Researcher: What is the target, and where does the binder sit on it?

Modeller: It is an acylphosphatase from Synergistota, or possibly one domain of it. The binder, a nanobody, lies across a patch of strands and neighbouring loops. All structures and binding effects here are computed, not measured, and may be mistaken.

Researcher: The target sequence is: MTLIRKRFLVMGTVQGVGFRHFAARMAMKFGVTGWVRNLPDGAVEVHAQGEREAMDKMEQWLRKGPSSATVTRLVVLETPLKDGESSFAIRHH

The starting nanobody, numbered sequentially rather than by an antibody scheme, is: DVQLVESGGGLVQPGGSLRLSCAASESIAGVKVMAWYRQGPGEQRELVAVIADDGFTWYADSVKGRFTISRDNAKNMVYLLMSNLRPEDTAVYYCNRGDLPPWGQGTQVTVSS

In silico complex, binder last:
């Protein structure tokens, strides 16, 4: 099992549209752990960890978001793994 | 591995300006994202600014409006122009093409009156 971790910055009309809630549901569906939060500038920050295939599905979903959102840009940064991460959480700060 | 060498740091008074440089040992023309990070004493390294290969930029809220990231693919350089510096900007600054090792030595910025 080979895990990867990425940080995503999601830009567009992505706050106030249920984005974080849907991201958590999709992470659970794909088997991805991590967390999501709103940023002060209107972007959404996602930290996600999982197997390559699951992470590809998560990234593909993040490029679109829920139907209520408009994603105009996704910035992707590879990050170090986090040991012992077993859930996907919504953070408020 | 690509080596990244940061320079341009120094001691500056509050309100001052500095331009940091990041020299890459290999071409950055095809690198999707270049970034600047910083790490203050006893703190974790934090993402400060991002520049994509198409010129898109992003800034952490703490530096937005004061810092400008740029890249010169022909020279394999990434820059961070810092204006209106504050004591809380005191840190070692690093550039990278992600949030993974290897990290360069960084360049120290100290903002003190």
């Amino acid at each position: 099992m080979t895990l990867i971790r990425k940080r995503f910055l999601v830009m567009g009309t992505v706050q106030g549209v249920g984005f974080r809630h849907f991201a958590a549901r999709m992470a659970m569906k794909f088997g991805v752990t991590g967390w999501v939060r709103n940023l002060p500038d209107g972007a959404v920050e996602v930290h996600a960890q999982g197997e390559r295939e699951a992470m590809d599905k998560m990234e593909q979903w993040l490029r679109k978001g829920p139907s209520s959102a408009t994603v105009t840009r996704l910035v992707v940064l590879e990050t170090p793994l986090k040991d012992g991460e077993s859930s996907f959480a919504i953070r408020h700060h | 591995d690509v080596q990244l060498v940061e320079s341009g740091g120094g001691l500056v008074q509050p309100g001052g300006s500095l331009r940091l440089s990041c020299a890459a040992s290999e071409s950055i023309a095809g690198v999707k994202v270049m970034a600047w990070y910083r790490q203050g004493p006893g703190e974790q390294r934090e993402l400060v600014a991002v520049i994509a290969d198409d010129g898109f930029t992003w800034y952490a809220d703490s530096v937005k409006g004061r810092f400008t990231i740029s890249r010169d693919n022909a020279k394999n350089m990434v820059y961070l122009l810092m204006s209106n510096l504050r004591p809380e900007d005191t840190a070692v600054y690093y550039c990278n093409r992600g949030d993974l090792p290897p990290w360069g030595q960084g360049t120290q910025v100290t903002v003190s009156s």

How does Asp99Asn, in CDR3, change affinity for the target?

Modeller: It probably lowers it sharply. Asp99 forms a salt bridge with the target's Arg7, makes a backbone hydrogen bond with Glu78 and rests against Thr79. Asparagine, similar in shape but neutral, only grazes Glu78, Thr79 and Pro80, suggesting that the charge helps seat this loop.

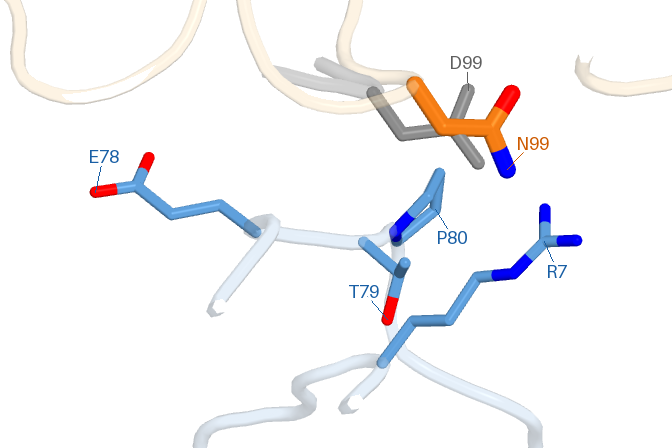
Asp99Asn near the target's Arg7, Glu78, Thr79 and Pro80, with the old side chain gray, the new one orange and target residues blue. Here and below, any dashes link polar atoms that lie close in one sampled model; the text goes by what most predictions agree on, which may be fewer bonds.

Researcher: I'd welcome your opinion on whether Phe56Gln, in CDR2, pushes affinity up or down.

Modeller: Far down, by prediction. The ring covers the target's Met11, Arg73 and Val75, whereas glutamine reaches only Arg73, hydrogen bonding to it. Binder residues Val33, Asp54 and Trp58 also lose contacts, and its Asp61 nears the like-charged target Asp41. A polar group seems a poor substitute on this largely greasy patch.

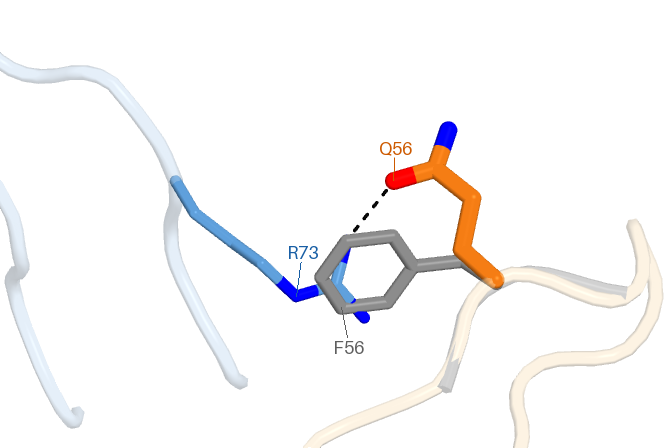
Phe56Gln beside the target's Arg73, with the old binder laid onto the new pose.

Researcher: Would Phe56Leu strengthen the grip?

Modeller: No, the predicted grip is much weaker. Leucine keeps Arg73 but loses Met11 and Val75. Hydrophobicity alone apparently falls short without the ring's breadth.

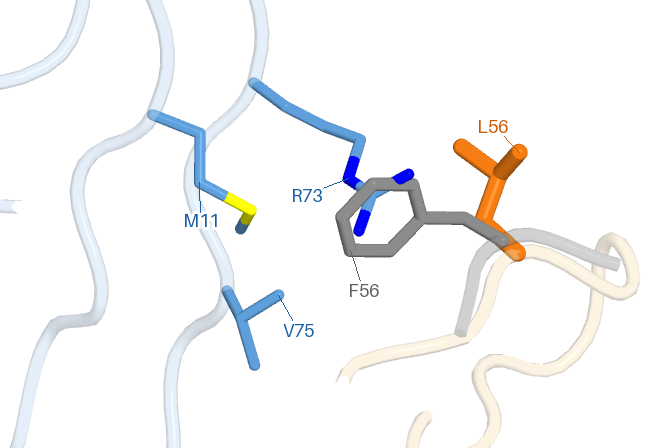
Phe56Leu with the target's Met11, Arg73 and Val75.

Researcher: What does Gly98Asp, in CDR3, do to affinity?

Modeller: It probably cuts it severely. Glycine just brushes the target's Leu77 and Glu78, and with aspartate no reliable binding arrangement emerges. Repulsion from Glu78 is a plausible cause.

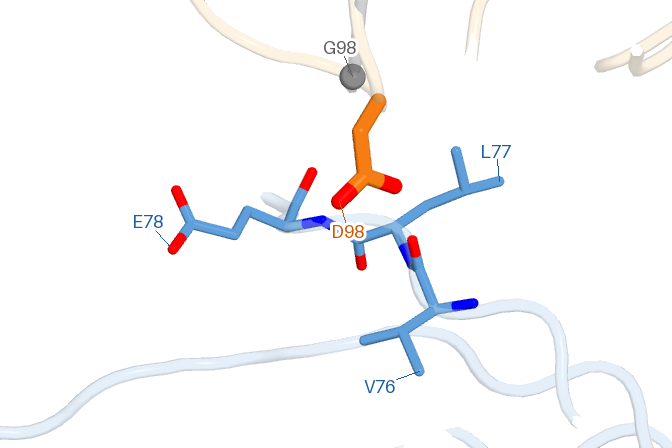
Gly98Asp near the target's Val76, Leu77 and Glu78, with the variant laid onto the earlier design's pose.

Researcher: Does Tyr59Gly, in CDR2, push affinity up or down?

Modeller: Up, in the prediction, so this candidate becomes the parent sequence. Both residues scarcely reach the target's Asp41, but the binder's framework Lys64 now lies against it. Removing the ring may let that region settle closer.

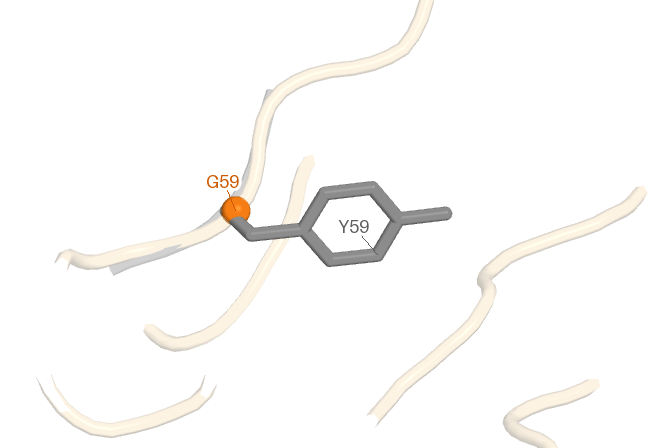
Tyr59Gly, with no target residue close enough to draw.

Researcher: Would Asp54Val, also in CDR2, tighten binding?

Modeller: No, it is expected to weaken it. Aspartate forms a salt bridge with the target's Arg73, which uncharged valine hardly contacts. Losing that pairing likely explains the drop.

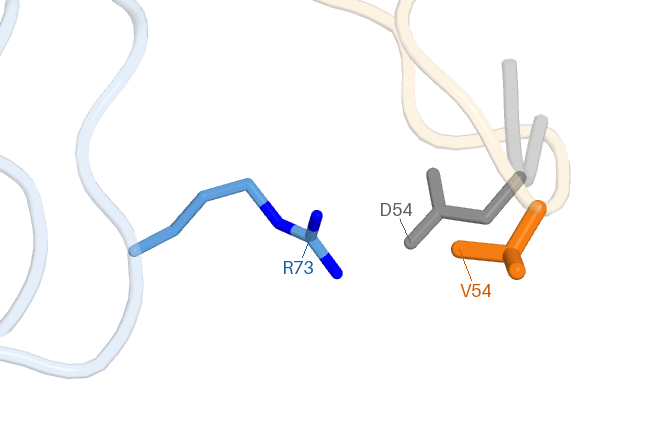
Asp54Val beside the target's Arg73.

Researcher: How do Val50Ile and Phe56Tyr in CDR2, together with Gly98Arg, change affinity?

Modeller: They probably lower it greatly. Ile50 presses on the target's Val75, which valine only skimmed, and Arg98 gains a salt bridge with Glu78. Tyr56 keeps Met11 and Arg73 but loses Val75. These contacts don't explain so large a fall, and no single change can be blamed.

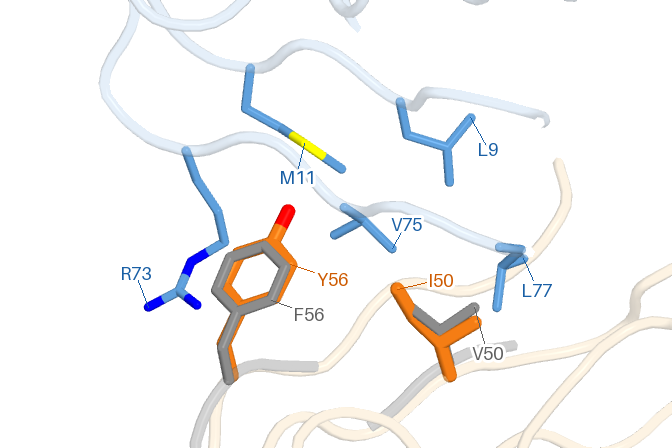
Phe56Tyr and Val50Ile with the target's Leu9, Met11, Arg73, Val75 and Leu77.

Researcher: Which way do Ala52Gly in CDR2 and Asp99Leu and Leu100Val in CDR3 move affinity?

Modeller: Steeply down, as modelled, with no dependable pose. In the parent sequence, Ala52 grazes the target's Arg73, Asp99 pairs with Arg7, and Leu100 lies along Glu78, Thr79 and Pro80. Given the asparagine result, losing Asp99 is a suspect, though the others may contribute.

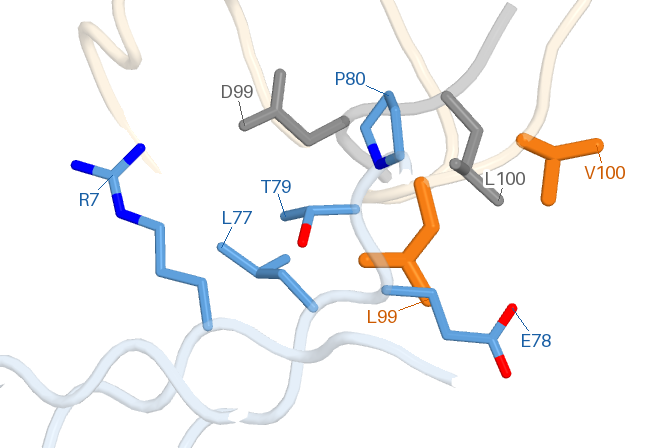
Asp99Leu and Leu100Val with the target's Arg7, Leu77, Glu78, Thr79 and Pro80.

Researcher: Would Pro101Met, in CDR3, strengthen the hold?

Modeller: No, predicted binding stays roughly where it was, so the change is not kept. Neither residue steadily touches the target. The backbone bond to Glu78 shifts from binder Asp99 to Gly98, while the Arg7 salt bridge and binder Val33's contact with Val75 disappear. That bridge is apparently not always essential.

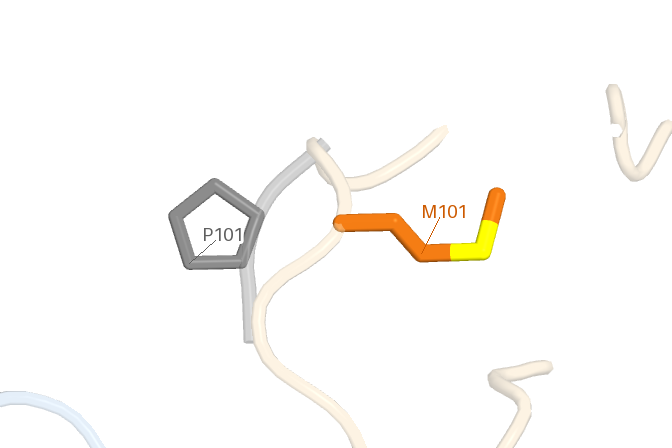
Pro101Met, with the old binder laid onto the new pose and no target residue close enough to draw.

Researcher: How does Gly98Ser affect affinity?

Modeller: It probably raises it, and the parent sequence takes on Ser98. Serine nestles against the target's Glu78, which glycine only brushed. A small, neutral side chain seems to fill the gap without aspartate's repulsion or arginine's bulk.

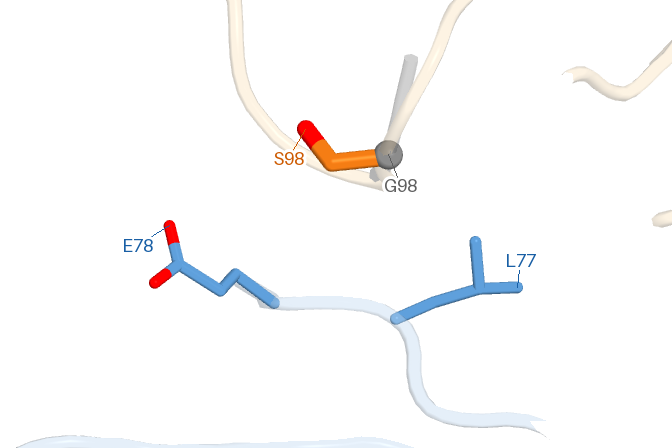
Gly98Ser with the target's Leu77 and Glu78.

Researcher: What is your opinion of Arg97Trp, in CDR3: up or down?

Modeller: Neither direction, the prediction suggests, so Arg97 stays. Both side chains make only glancing contact with the target's Leu77. Binder Asp99 loses its Arg7 salt bridge but gains contact with Pro80, which may compensate.

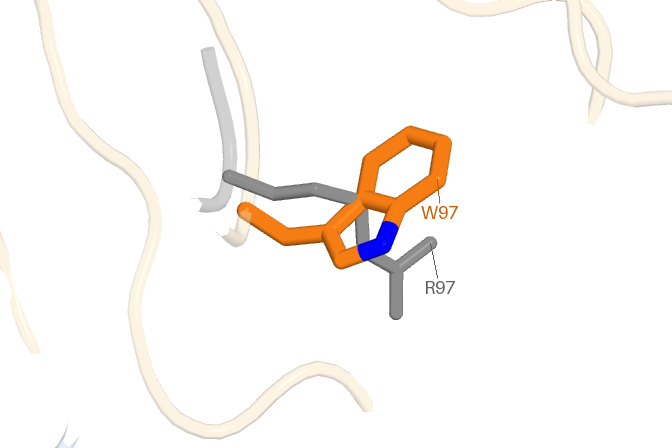
Arg97Trp, with no target residue close enough to draw.

Researcher: Would Val31Ile and Met34Leu in CDR1, with Ala52Gln, strengthen the grip?

Modeller: Yes, the modelled grip is stronger, and all three enter the parent sequence. Unlike alanine, Gln52 hydrogen bonds to the target's Arg73 and the backbone of Leu74. Binder Asp99 adds a hydrogen bond to Thr79. Positions 31 and 34 have no steady target contact before or after. This candidate alone cannot show which change matters.

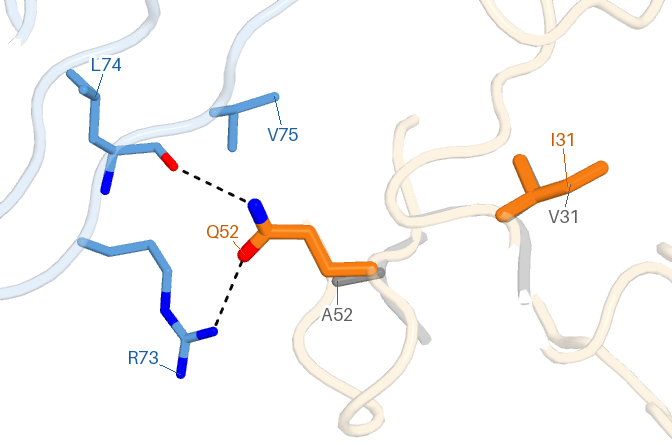
Ala52Gln and Val31Ile with the target's Arg73, Leu74 and Val75.

Researcher: How does combining Phe56Leu, Gly59Ala and Leu100Phe change affinity?

Modeller: It probably lowers it a great deal. Leu56 keeps the ring's current partners, the target's Met11 and Arg73, and Ala59 remains marginal to Asp41. Phe100 holds Thr79 and Pro80 but loses Glu78, and binder Gln52 loses both hydrogen bonds. Phe56Leu was damaging alone, so it may be partly responsible.

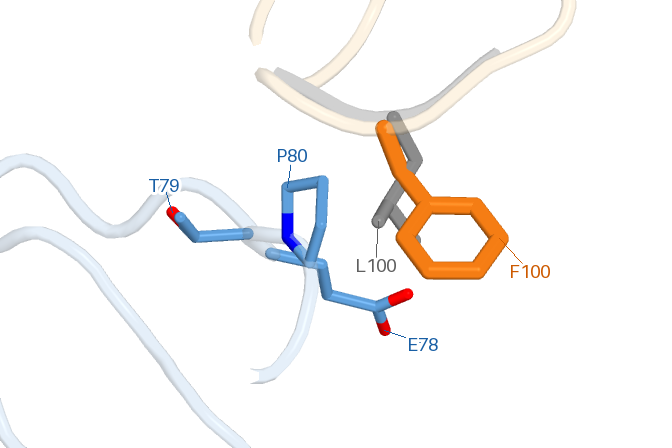
Leu100Phe with the target's Glu78, Thr79 and Pro80.

Researcher: Do Asp54Gln, Arg97Lys and Leu100Asn together push affinity up or down?

Modeller: Neither, by prediction, and the parent sequence stands. Gln54 lets go of the target's Arg73, but the binder's Asp53 takes over the salt bridge, perhaps cushioning the loss. Lys97 still only skims Leu77, and Asn100 keeps Thr79 and Pro80 without Glu78. Elsewhere in the binder, Phe56 regains Val75, Gln52 loses its Arg73 bond, and Lys32 approaches the target's similarly charged Arg63.

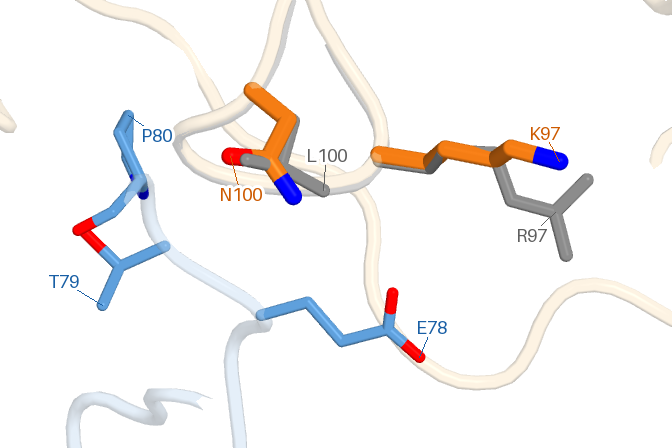
Leu100Asn and Arg97Lys with the target's Glu78, Thr79 and Pro80.

Researcher: Would Gly59Val strengthen binding?

Modeller: No, expected binding is about the same, and Gly59 stays. Valine is just as peripheral to the target's Asp41, though binder Lys64 loses its packing and salt bridge there. The earlier gain may therefore owe more to removing tyrosine than to Lys64 or glycine itself.

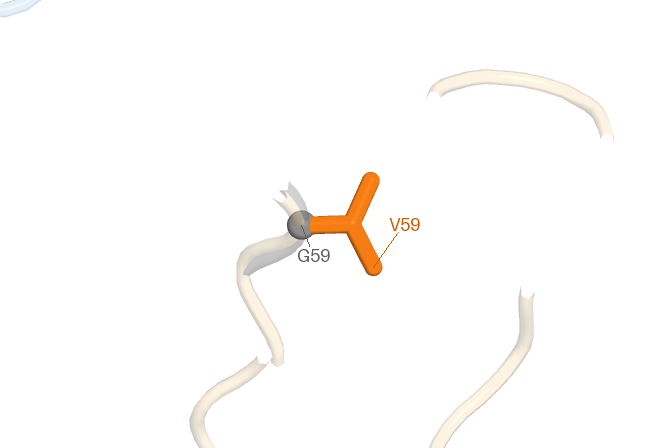
Gly59Val, with no target residue close enough to draw.

Researcher: What happens to affinity with Phe56Val, Trp58Val and Leu100Val?

Modeller: It probably falls heavily, and no convincing pose remains. In CDR2, Phe56 covers the target's Met11 and Arg73, while Trp58 covers Leu9 and Met11 and hydrogen bonds to Asp41. Leu100 lines Glu78 through Pro80. Valines are presumably too short to replace all this, although their individual effects are unresolved.

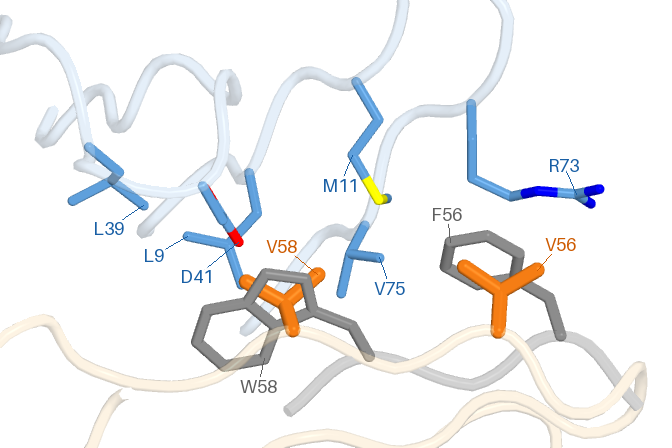
Trp58Val and Phe56Val with the target's Leu9, Met11, Leu39, Asp41, Arg73 and Val75.

Researcher: Does reverting with Gln52Ala send affinity up or down?

Modeller: Neither way, as computed, so Gln52 is retained. The hydrogen bonds to the target's Arg73 and Leu74 vanish, while binder Phe56 regains Val75. Glutamine thus seems unnecessary for the earlier gain, which may come from Ile31, Leu34 or both, perhaps through shaping CDR1.

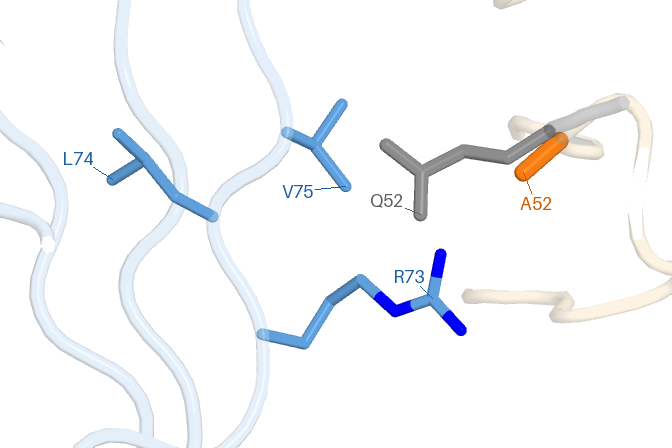
Gln52Ala with the target's Arg73, Leu74 and Val75.

Researcher: Which design is best overall?

Modeller: The one carrying Val31Ile, Met34Leu, Ala52Gln, Tyr59Gly and Gly98Ser. It is predicted to bind far better than the start, with a confidently modelled interface.

Its sequence is: DVQLVESGGGLVQPGGSLRLSCAASESIAGIKVLAWYRQGPGEQRELVAVIQDDGFTWGADSVKGRFTISRDNAKNMVYLLMSNLRPEDTAVYYCNRSDLPPWGQGTQVTVSS

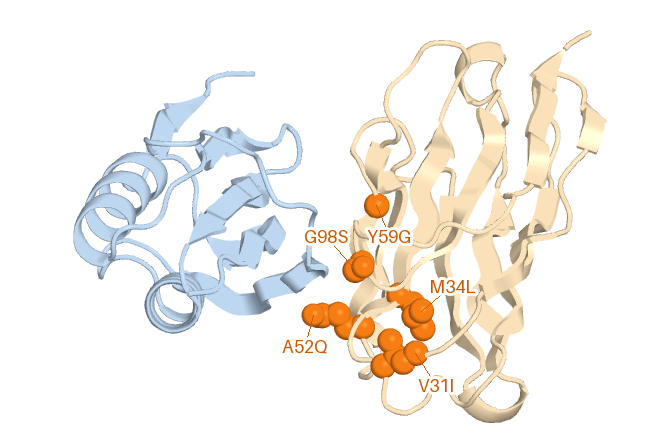
The final complex, with the target pale blue, the binder pale orange and side chains that differ from the start as orange spheres.

Researcher: What does this target want from a binder?

Modeller: The predictions favor hydrophobic cover for its strands: binder Phe56 and Trp58 over Leu9, Met11 and the stalk of Arg73, with Val33, Val50 and framework Leu47 across Val75 and Leu77. They favor acids facing its arginines, Asp99 at Arg7 and Asp54, or perhaps Asp53, at Arg73. Beside Glu78 through Pro80, small, neutral Ser98 does well, with Leu100 supplying packing. Position 59 prefers something smaller than tyrosine, and Ile31 and Leu34 are worth keeping together, while 52, 97 and 101 tolerate some variation.

The predictions argue against giving up the ring at 56, neutralizing Asp99, leaving Arg73 without an acidic partner, or placing an acid at 98 next to the target's Glu78.